Mutations in a nanobody designed against an eIF3 subunit C domain protein

The target is the eukaryotic translation initiation factor 3 subunit C N-terminal domain-containing protein from Neoptera.

Target sequence: MAFSDEEEDTKRIVRSAKEKRYEELMNLIRNIRNYKKIKDMSSMLTSFEDLMRAYTKALPVISKEENGQTPRFYVRCLVEMDDFITEVWEFREGR

Starting nanobody (VHH), numbered sequentially along the chain: QVQLQESGGGLVQAGGSLRLSCAASGSGIIPFPMGWYRQAPGKQRELLASIRFLGKASYADSVKDRFTISRDNAKNTVYLQINSLKPEDTAVYYCNSLAYTRSAGLNDYWGQGTQVTVSS

Computed backbone of the complex, before any changes:
């Protein structure tokens, strides 16, 4: 055991607001993908609304870290959702 | 519950412009497409324009050079800019949105409509 518990706790306490906000976003994205796999549409859509809300809350940190640009992982999630919804709509309309 | 409210209609002279708005409220609307339709007296309701959540728009050929659809996802609002208006554009204009709710699943929802009247 080379490291003390105080060093690990200090690292955790000093974790940046960036790391916390990004972890929250990535957890929500993981949940969305999992709900999509099991076809839980309601939970998937609720998680997506939560993701957008968490992103808005995180904007001060993200804007600074990304030079005012939208992070690629967030854009990817938005595009994946838009494509999935279009596919679901076309399937239910079926020809 | 999902509700749609149109606004921005009215009386306008031929050649004029209006900006229609549709505010959506309720859960399950994001990230679904929204659209604008119209119905003139004695005619069937017709699709004018639709817009996907990320902004890809589609237009009926009859209006593609005069109408522009846009959306503001932060406000859950869709807009229709209608330019170079003609008396033939006189109709009730309806907003439409898809939404998913736990009780009803995937369904279409409609506003009550806003009247556009174009005088010659």
């Amino acid at each position: 055991m080379a490291f003390s518990d105080e060093e690990e706790d200090t690292k955790r306490i000093v974790r940046s607001a960036k790391e916390k906000r990004y972890e929250e976003l990535m957890n929500l994205i993981r949940n969305i993908r999992n709900y999509k796999k099991i076809k839980d549409m309601s939970s998937m859509l609720t998680s997506f609304e939560d993701l957008m809300r968490a992103y808005t809350k995180a904007l001060p940190v993200i804007s600074k870290e990304e030079n005012g640009q939208t992070p690629r992982f967030y854009v990817r999630c938005l595009v994946e959702m838009d494509d999935f919804i279009t596919e679901v709509w076309e399937f239910r309309e079926g020809r | 519950q999902v509700q749609l409210q149109e606004s921005g209609g009215g009386l306008v002279q031929a050649g004029g412009s209006l900006r229609l708005s549709c505010a959506a409220s309720g859960s399950g609307i994001i990230p679904f497409p929204m659209g604008w339709y119209r119905q003139a007296p004695g005619k069937q309701r017709e699709l004018l324009a639709s817009i996907r959540f990320l902004g890809k728009a589609s237009y009926a050929d009859s209006v593609k050079d005069r109408f522009t659809i846009s959306r503001d996802n932060a406000k859950n609002t869709v807009y229709l800019q209608i330019n170079s208006l003609k008396p033939e554009d006189t109709a009730v204009y309806y907003c439409n949105s898809l939404a998913y709710t736990r009780s009803a699943g995937l369904n279409d929802y409609w506003g009550q409509g806003t009247q556009v009247t174009v005088s010659s």

Nothing here is measured in a laboratory; all structures and outcomes are computed predictions.

With the starting nanobody as the template, Phe32→Leu in CDR1 and Arg52→His in CDR2 together rank far worse. In the template, Phe32 rests against target Leu45 and Ile85, while Arg52 forms salt bridges with target Asp82 and Asp83 and a hydrogen bond to Thr86. Both replacements are smaller, and histidine is mostly uncharged. The variant cannot be placed reliably on the target, so neither mutation can be assessed separately.

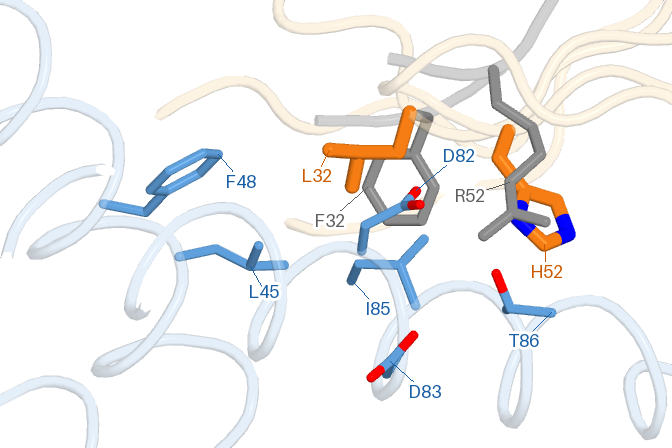
Arg52→His and Phe32→Leu near target Leu45, Asp82, Asp83 and Ile85, with old side chains in gray, new ones in orange and target residues in blue. Each close-up shows one of several predicted models, with close polar atoms joined by dashes; the text follows the consensus of the predictions, so the two can differ.

Arg52→Lys, paired with Arg102→Asp in CDR3, ranks about level with the template. Lys52 retains contact with target Asp82 and the hydrogen bond to Thr86 but forms neither salt bridge. Asp102 hydrogen-bonds to target Ser42, which the arginine only grazed. Either the salt bridges contribute little or the new bond offsets their loss.

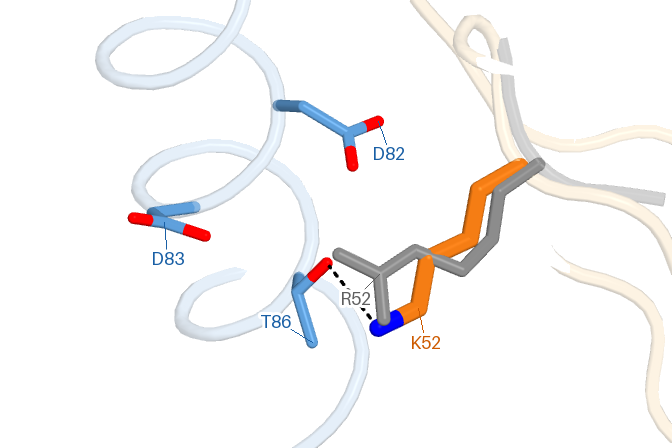
Arg52→Lys beside target Asp82, Asp83 and Thr86.

The variant with Leu54→Glu in CDR2 and Arg102→Ser ranks worse. Leu54 lies against target Leu78, Val79 and Asp82; glutamate keeps Val79 and makes a backbone hydrogen bond to Asp82, but gives up Leu78. Ser102 has no lasting contact. The nanobody shifts, taking its Pro31 off target Leu45, Phe48 and Met81. A carboxylate probably suits this partly nonpolar, partly acidic site poorly.

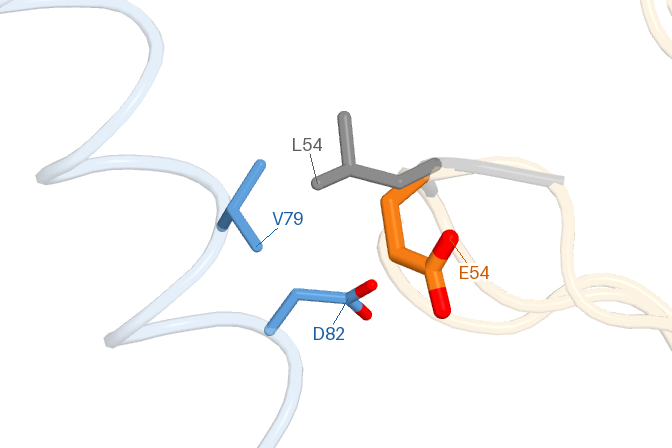
Leu54→Glu near target Val79 and Asp82, with the old binder superimposed on the new pose.

Phe53→His in CDR2 with Arg102→Trp also ranks worse. Phe53 normally sits against target Phe48 and Met52, a hydrophobic surface that may suit the more polar histidine less well. The variant's binding pose is too uncertain to test this or to show what the tryptophan does.

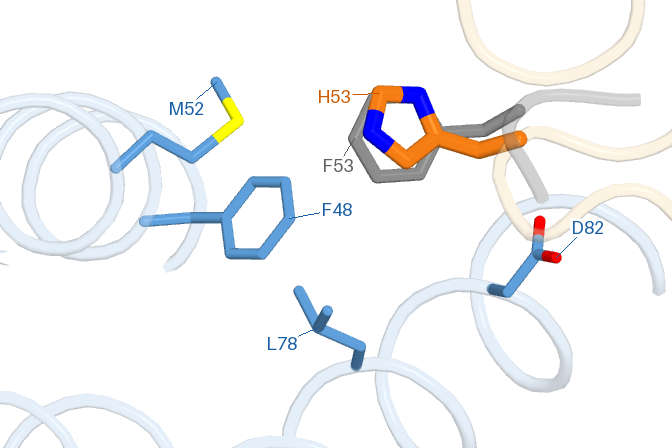
Phe53→His with target Phe48, Met52, Leu78 and Asp82.

Combining Leu54→Tyr and Arg102→Lys gives a worse rank. Tyr54 preserves the leucine's contacts with target Leu78, Val79 and Asp82 and adds a backbone hydrogen bond to Asp82, while Lys102 only brushes target Glu49. The pose again moves and the binder's Pro31 loses the same partners. The local contacts do not explain the decline.

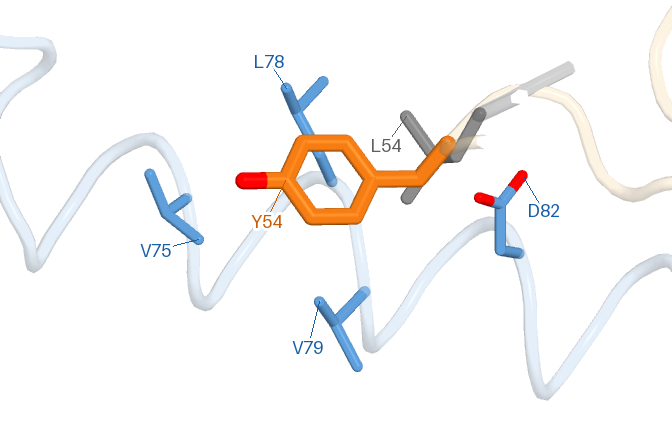
Leu54→Tyr among target Val75, Leu78, Val79 and Asp82.

Arg52→Ser together with Leu98→Phe in CDR3 ranks far better and becomes the template. Ser52 replaces the arginine's salt bridges and Thr86 bond with a hydrogen bond to target Asp82. Leu98 reached only target Trp89, whereas the larger Phe98 ring meets Ile85, Val88, Trp89 and Arg92.

The nanobody also resettles: Ile30 gains target Glu49, Phe32 gains Phe48 and Ser50 gains Trp89. Pro31 loses its contacts as it did in the shifted variants that ranked worse, so that loss does not by itself decide the outcome. A short residue at 52 may let the nanobody sit closer while the ring fills a hydrophobic patch, but the two effects are not separated.

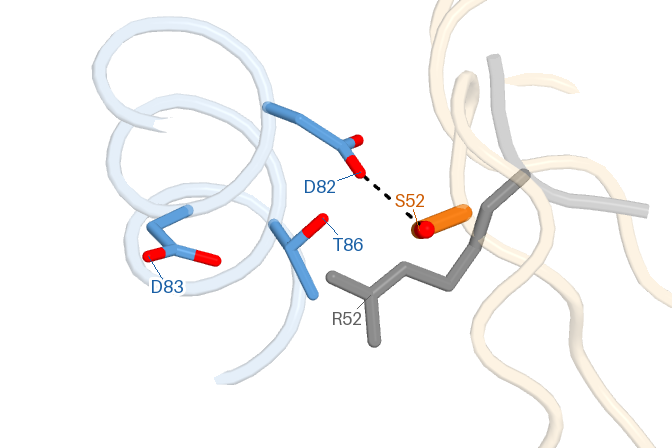
Arg52→Ser beside target Asp82, Asp83 and Thr86.

On this new template, Phe53→Ile with Tyr100→Arg in CDR3 ranks far worse. Ile53 keeps a backbone hydrogen bond to target Asp82 but no longer reaches Met52. Like the tyrosine, Arg100 contacts target Leu45 and hydrogen-bonds to Thr46. It also forms a salt bridge with Glu49, but the binder's Arg102 loses its own bridge to that residue. The likely result is less nonpolar contact with no net gain in charge pairing.

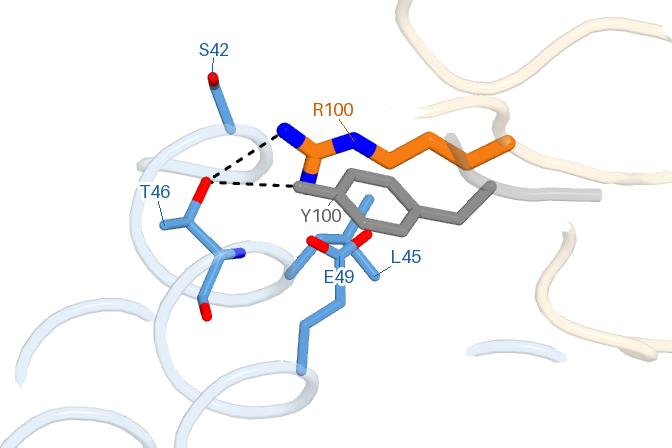
Tyr100→Arg with target Ser42, Leu45, Thr46 and Glu49.

The pair Phe98→Pro and Tyr100→Phe ranks worse. Pro98 touches only target Trp89, abandoning Ile85, Val88 and Arg92. Phe100 stays against target Leu45 and Thr46, without the hydroxyl's hydrogen bond or the Glu49 contact. The binder's Phe32 and Phe53 lose hydrophobic contacts too. Removal of the ring at 98 is a plausible cause, though it is not isolated.

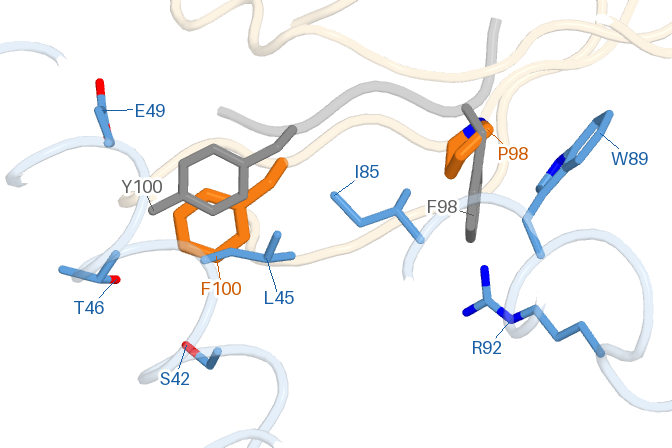
Tyr100→Phe and Phe98→Pro near target Leu45, Thr46, Ile85, Trp89 and Arg92.

Introducing Ile30→Ser in CDR1 and Leu106→Gln in CDR3 makes the design rank far worse. Ile30 lay against target Phe48 and Glu49, and Leu106 against Leu45 and Ile85. Ser30 merely skims Glu49, and Gln106 finds no stable partner. The binder's Phe32, Phe53 and Phe98 each lose a contact as well, suggesting that the aliphatic residues help seat the aromatic ones.

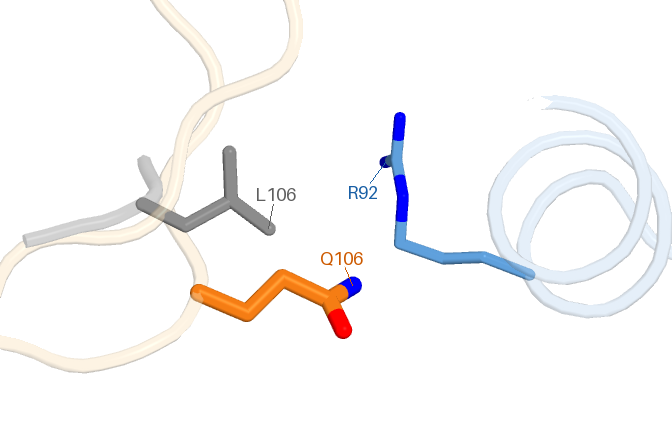
Leu106→Gln with target Arg92, the old binder overlaid on the new pose.

Ser52→Asp with Phe98→Val likewise ranks far worse. Asp52 puts a negative charge next to target Asp82, where serine made a hydrogen bond, and the binder's Leu54 loses its backbone bond to the same residue. Val98 reaches target Trp89 alone. Charge repulsion and reduced hydrophobic coverage could both contribute.

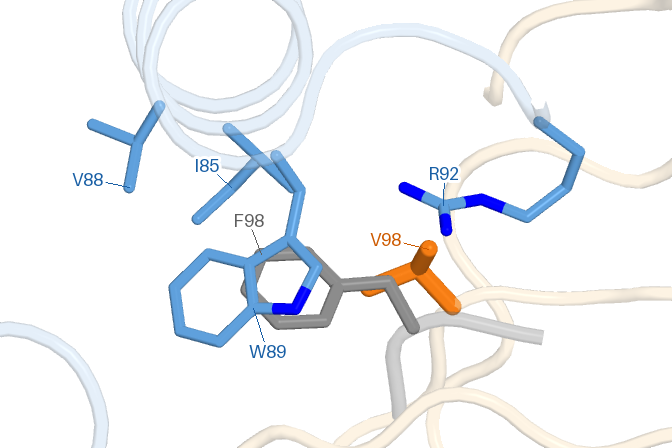
Phe98→Val facing target Ile85, Val88, Trp89 and Arg92.

When Ser52→Asp is paired instead with Arg102→Asn, the variant again ranks far worse. Asp52 crowds target Asp82, and the backbone bonds from binder Phe53 and Leu54 to that residue disappear. In this template, Arg102 forms salt bridges with target Glu49 and Asp50, despite lying near the positive Arg53; neutral Asn102 hardly reaches Glu49. The repeated decline argues against an acid at 52, although each partner mutation also removes contacts.

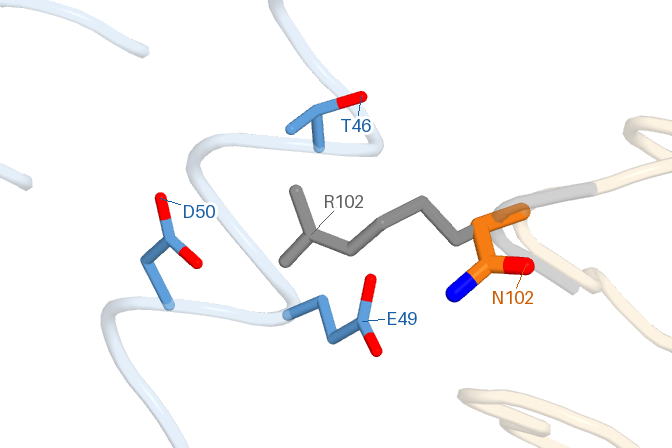
Arg102→Asn near target Thr46, Glu49 and Asp50.

A variant carrying Gly28→Tyr in CDR1 and Leu106→His ranks far worse. Gly28 was marginally in touch with target Glu49, and the tyrosine makes no sustained contact. His106 only brushes target Met41, Leu45 and Val88, where leucine was seated against Leu45 and Ile85. The binder's Phe32, Phe53 and Phe98 lose the same contacts as in the Gln106 variant, consistent with a preference for a nonpolar residue at 106.

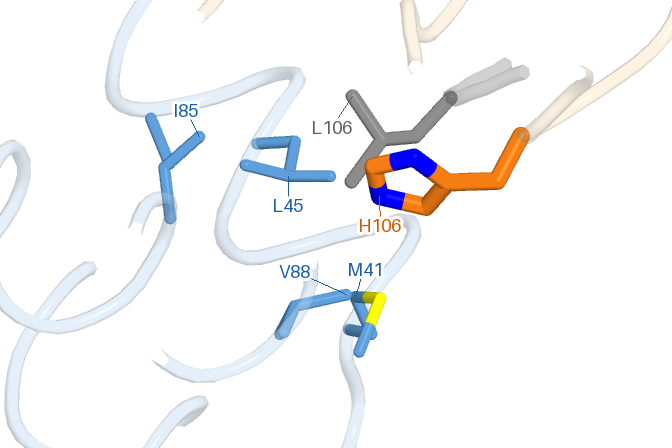
Leu106→His among target Met41, Leu45, Ile85 and Val88.

Ser50→Thr in CDR2 plus Arg102→Gln ranks far worse. Thr50 contacts target Trp89 just as serine does, but Gln102 gives up the salt bridges to target Glu49 and Asp50. The bonds from binder Tyr100 to target Thr46 and from binder Asp108 to target Arg92 also vanish. The lost charge is the more visible explanation. It appeared dispensable in the starting pose, where Arg102 formed no salt bridges.

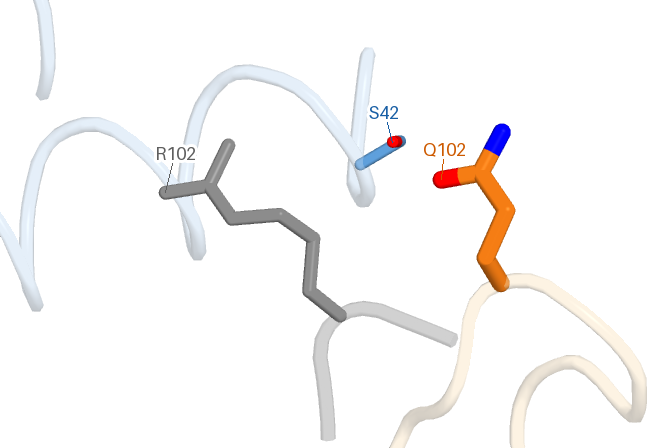
Arg102→Gln with target Ser42, the old binder superimposed on the new pose.

Tyr100→Phe with Asp108→Leu in CDR3 leaves the rank essentially unchanged, and the template is retained. Phe100 lies against target Leu45 and Thr46 without the hydrogen bond. Leu108 forfeits the salt bridge to target Arg92 and only grazes Trp89. Neither polar interaction seems essential, which also points toward Pro98 as the main liability in the earlier Phe100 variant.

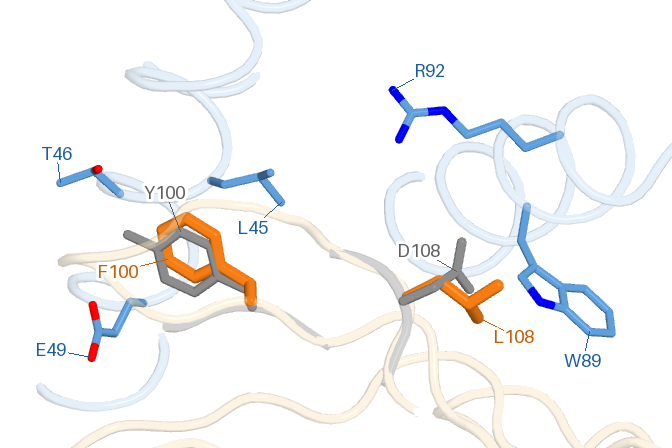
Tyr100→Phe and Asp108→Leu near target Leu45, Thr46, Glu49, Trp89 and Arg92.

The double mutation Phe98→Arg and Asp108→Arg ranks worse. Arg98 keeps target Trp89 and forms a salt bridge with Glu93, but leaves Ile85, Val88 and Arg92. Arg108 loses the bridge to target Arg92 and has only slight contact with Glu93 and Arg95. The new ion pair apparently does not make up for the hydrophobic surface left uncovered.

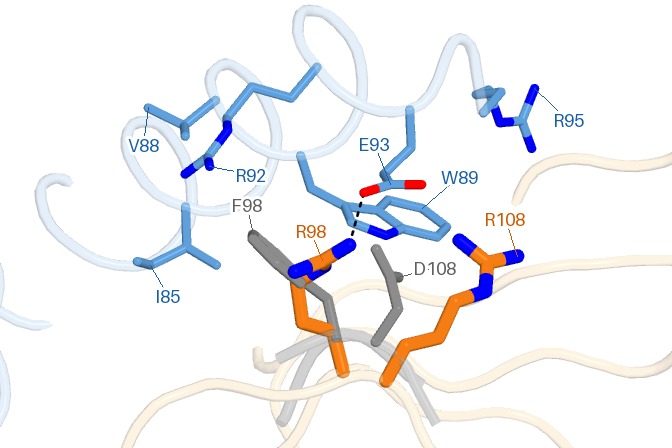
Phe98→Arg and Asp108→Arg with target Ile85, Val88, Trp89, Arg92 and Glu93.

With Ser50→Tyr and Tyr100→Pro, the design ranks far worse. Tyr50 keeps target Trp89 and adds a hydrogen bond to Glu90. Pro100, however, scarcely meets target Leu45 and loses Thr46 and Glu49, and the binder's Arg102 loses both salt bridges. Proline may distort CDR3 as well as removing the ring, although the bulk of Tyr50 could share the blame.

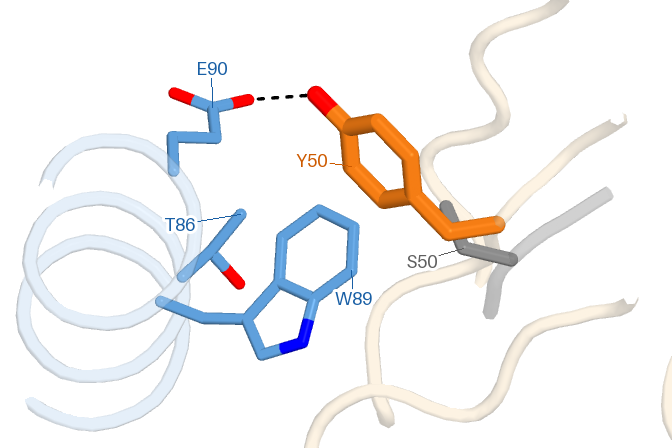
Ser50→Tyr beside target Thr86, Trp89 and Glu90.

Tyr100→Asn combined with Leu106→Ile ranks worse. Asn100 hydrogen-bonds to target Ser42 and Thr46 and still touches Leu45, but not Glu49. Ile106 keeps target Leu45 and trades Ile85 for Met41. The salt bridge from binder Arg102 to target Glu49 breaks, as it does with arginine or proline at 100. An aromatic ring here may therefore help position the loop in a way that extra hydrogen bonds do not.

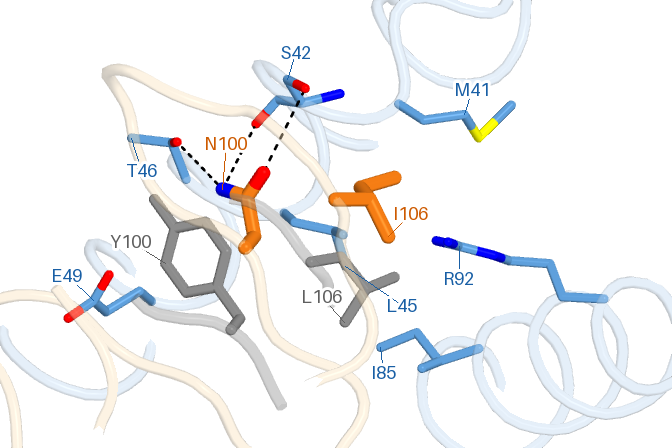
Tyr100→Asn and Leu106→Ile near target Met41, Ser42, Leu45, Thr46 and Ile85.

Ile30→Gln and Arg102→Ser jointly rank far worse. Gln30 loses target Phe48 and is only loosely near Glu49, while Ser102 surrenders the salt bridges and contacts nothing consistently. The binder's Phe32 also comes off target Phe48, and its Phe98 off Ile85. Both mutations resemble earlier unfavorable ones, and their shares cannot be told apart.

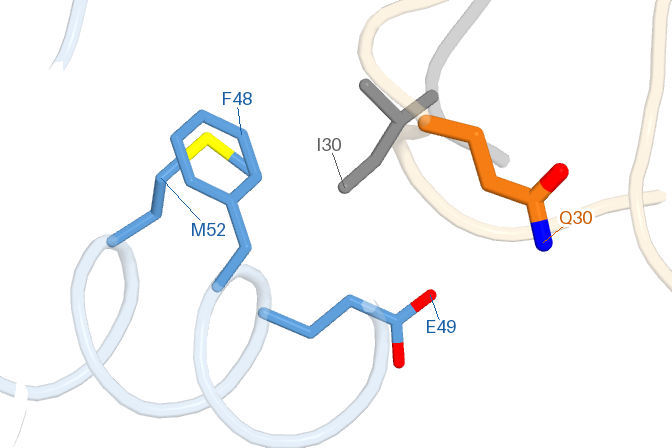
Ile30→Gln with target Phe48, Glu49 and Met52.

Pro33→Ile in CDR1 with Tyr100→Phe ranks better and becomes the template. Pro33 touched only target Trp89, whereas Ile33 spans Thr86 and Trp89. Phe100 lacks the hydrogen bond but lies against target Leu45, Thr46 and Glu49. The binder's framework residue Leu47 gains target Trp89, while its Leu106 loses Ile85. Since the other Phe100 variants brought no gain, fuller packing by Ile33 is the likelier source, though no variant tests it alone.

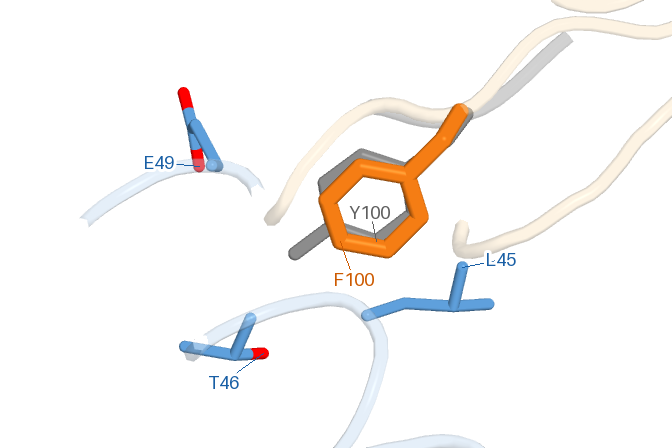
Tyr100→Phe against target Leu45, Thr46 and Glu49.

This variant is the best overall. It carries Pro33→Ile, Arg52→Ser, Leu98→Phe and Tyr100→Phe, ranks far better than the starting nanobody, and has a confidently predicted interface.

Final sequence: QVQLQESGGGLVQAGGSLRLSCAASGSGIIPFIMGWYRQAPGKQRELLASISFLGKASYADSVKDRFTISRDNAKNTVYLQINSLKPEDTAVYYCNSFAFTRSAGLNDYWGQGTQVTVSS

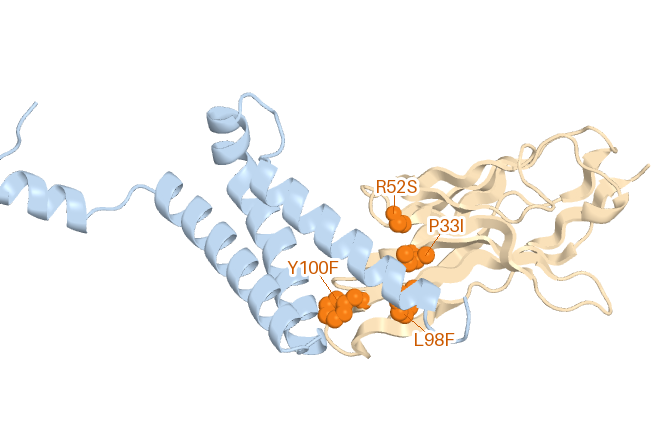
The final complex, with the target in pale blue, the binder in pale orange and side chains that differ from the start as orange spheres.

The predictions favor a binder that covers the target's exposed helical faces with hydrophobic side chains. Binder Phe98 covers target Ile85, Val88 and Trp89, with Ile33, Leu47 and Ser50 also gathered around Trp89. The target's Leu45, Phe48 and Met52 are met by aromatic rings at binder positions 32, 53 and 100 and by aliphatic residues at 30 and 106. Position 100 accepts phenylalanine or tyrosine, and leucine at 54 suits target Leu78 and Val79.

Among polar contacts, the predictions favor a small neutral hydrogen-bonding residue at binder position 52, which joins the backbone of 53 and 54 in engaging target Asp82. In the resulting pose they also favor arginine at 102, facing target Glu49 and Asp50. Binder Lys56 pairs with target Asp83 but is untested, and the bridge from binder Asp108 to target Arg92 appears optional.

Because every variant carries a pair of mutations, these preferences are inferences. The predictions disfavor an acid beside target Asp82, polar residues at binder positions 30 and 106, loss of the rings at 53, 98 or 100, and new salt bridges or hydrogen bonds gained at the expense of hydrophobic contact.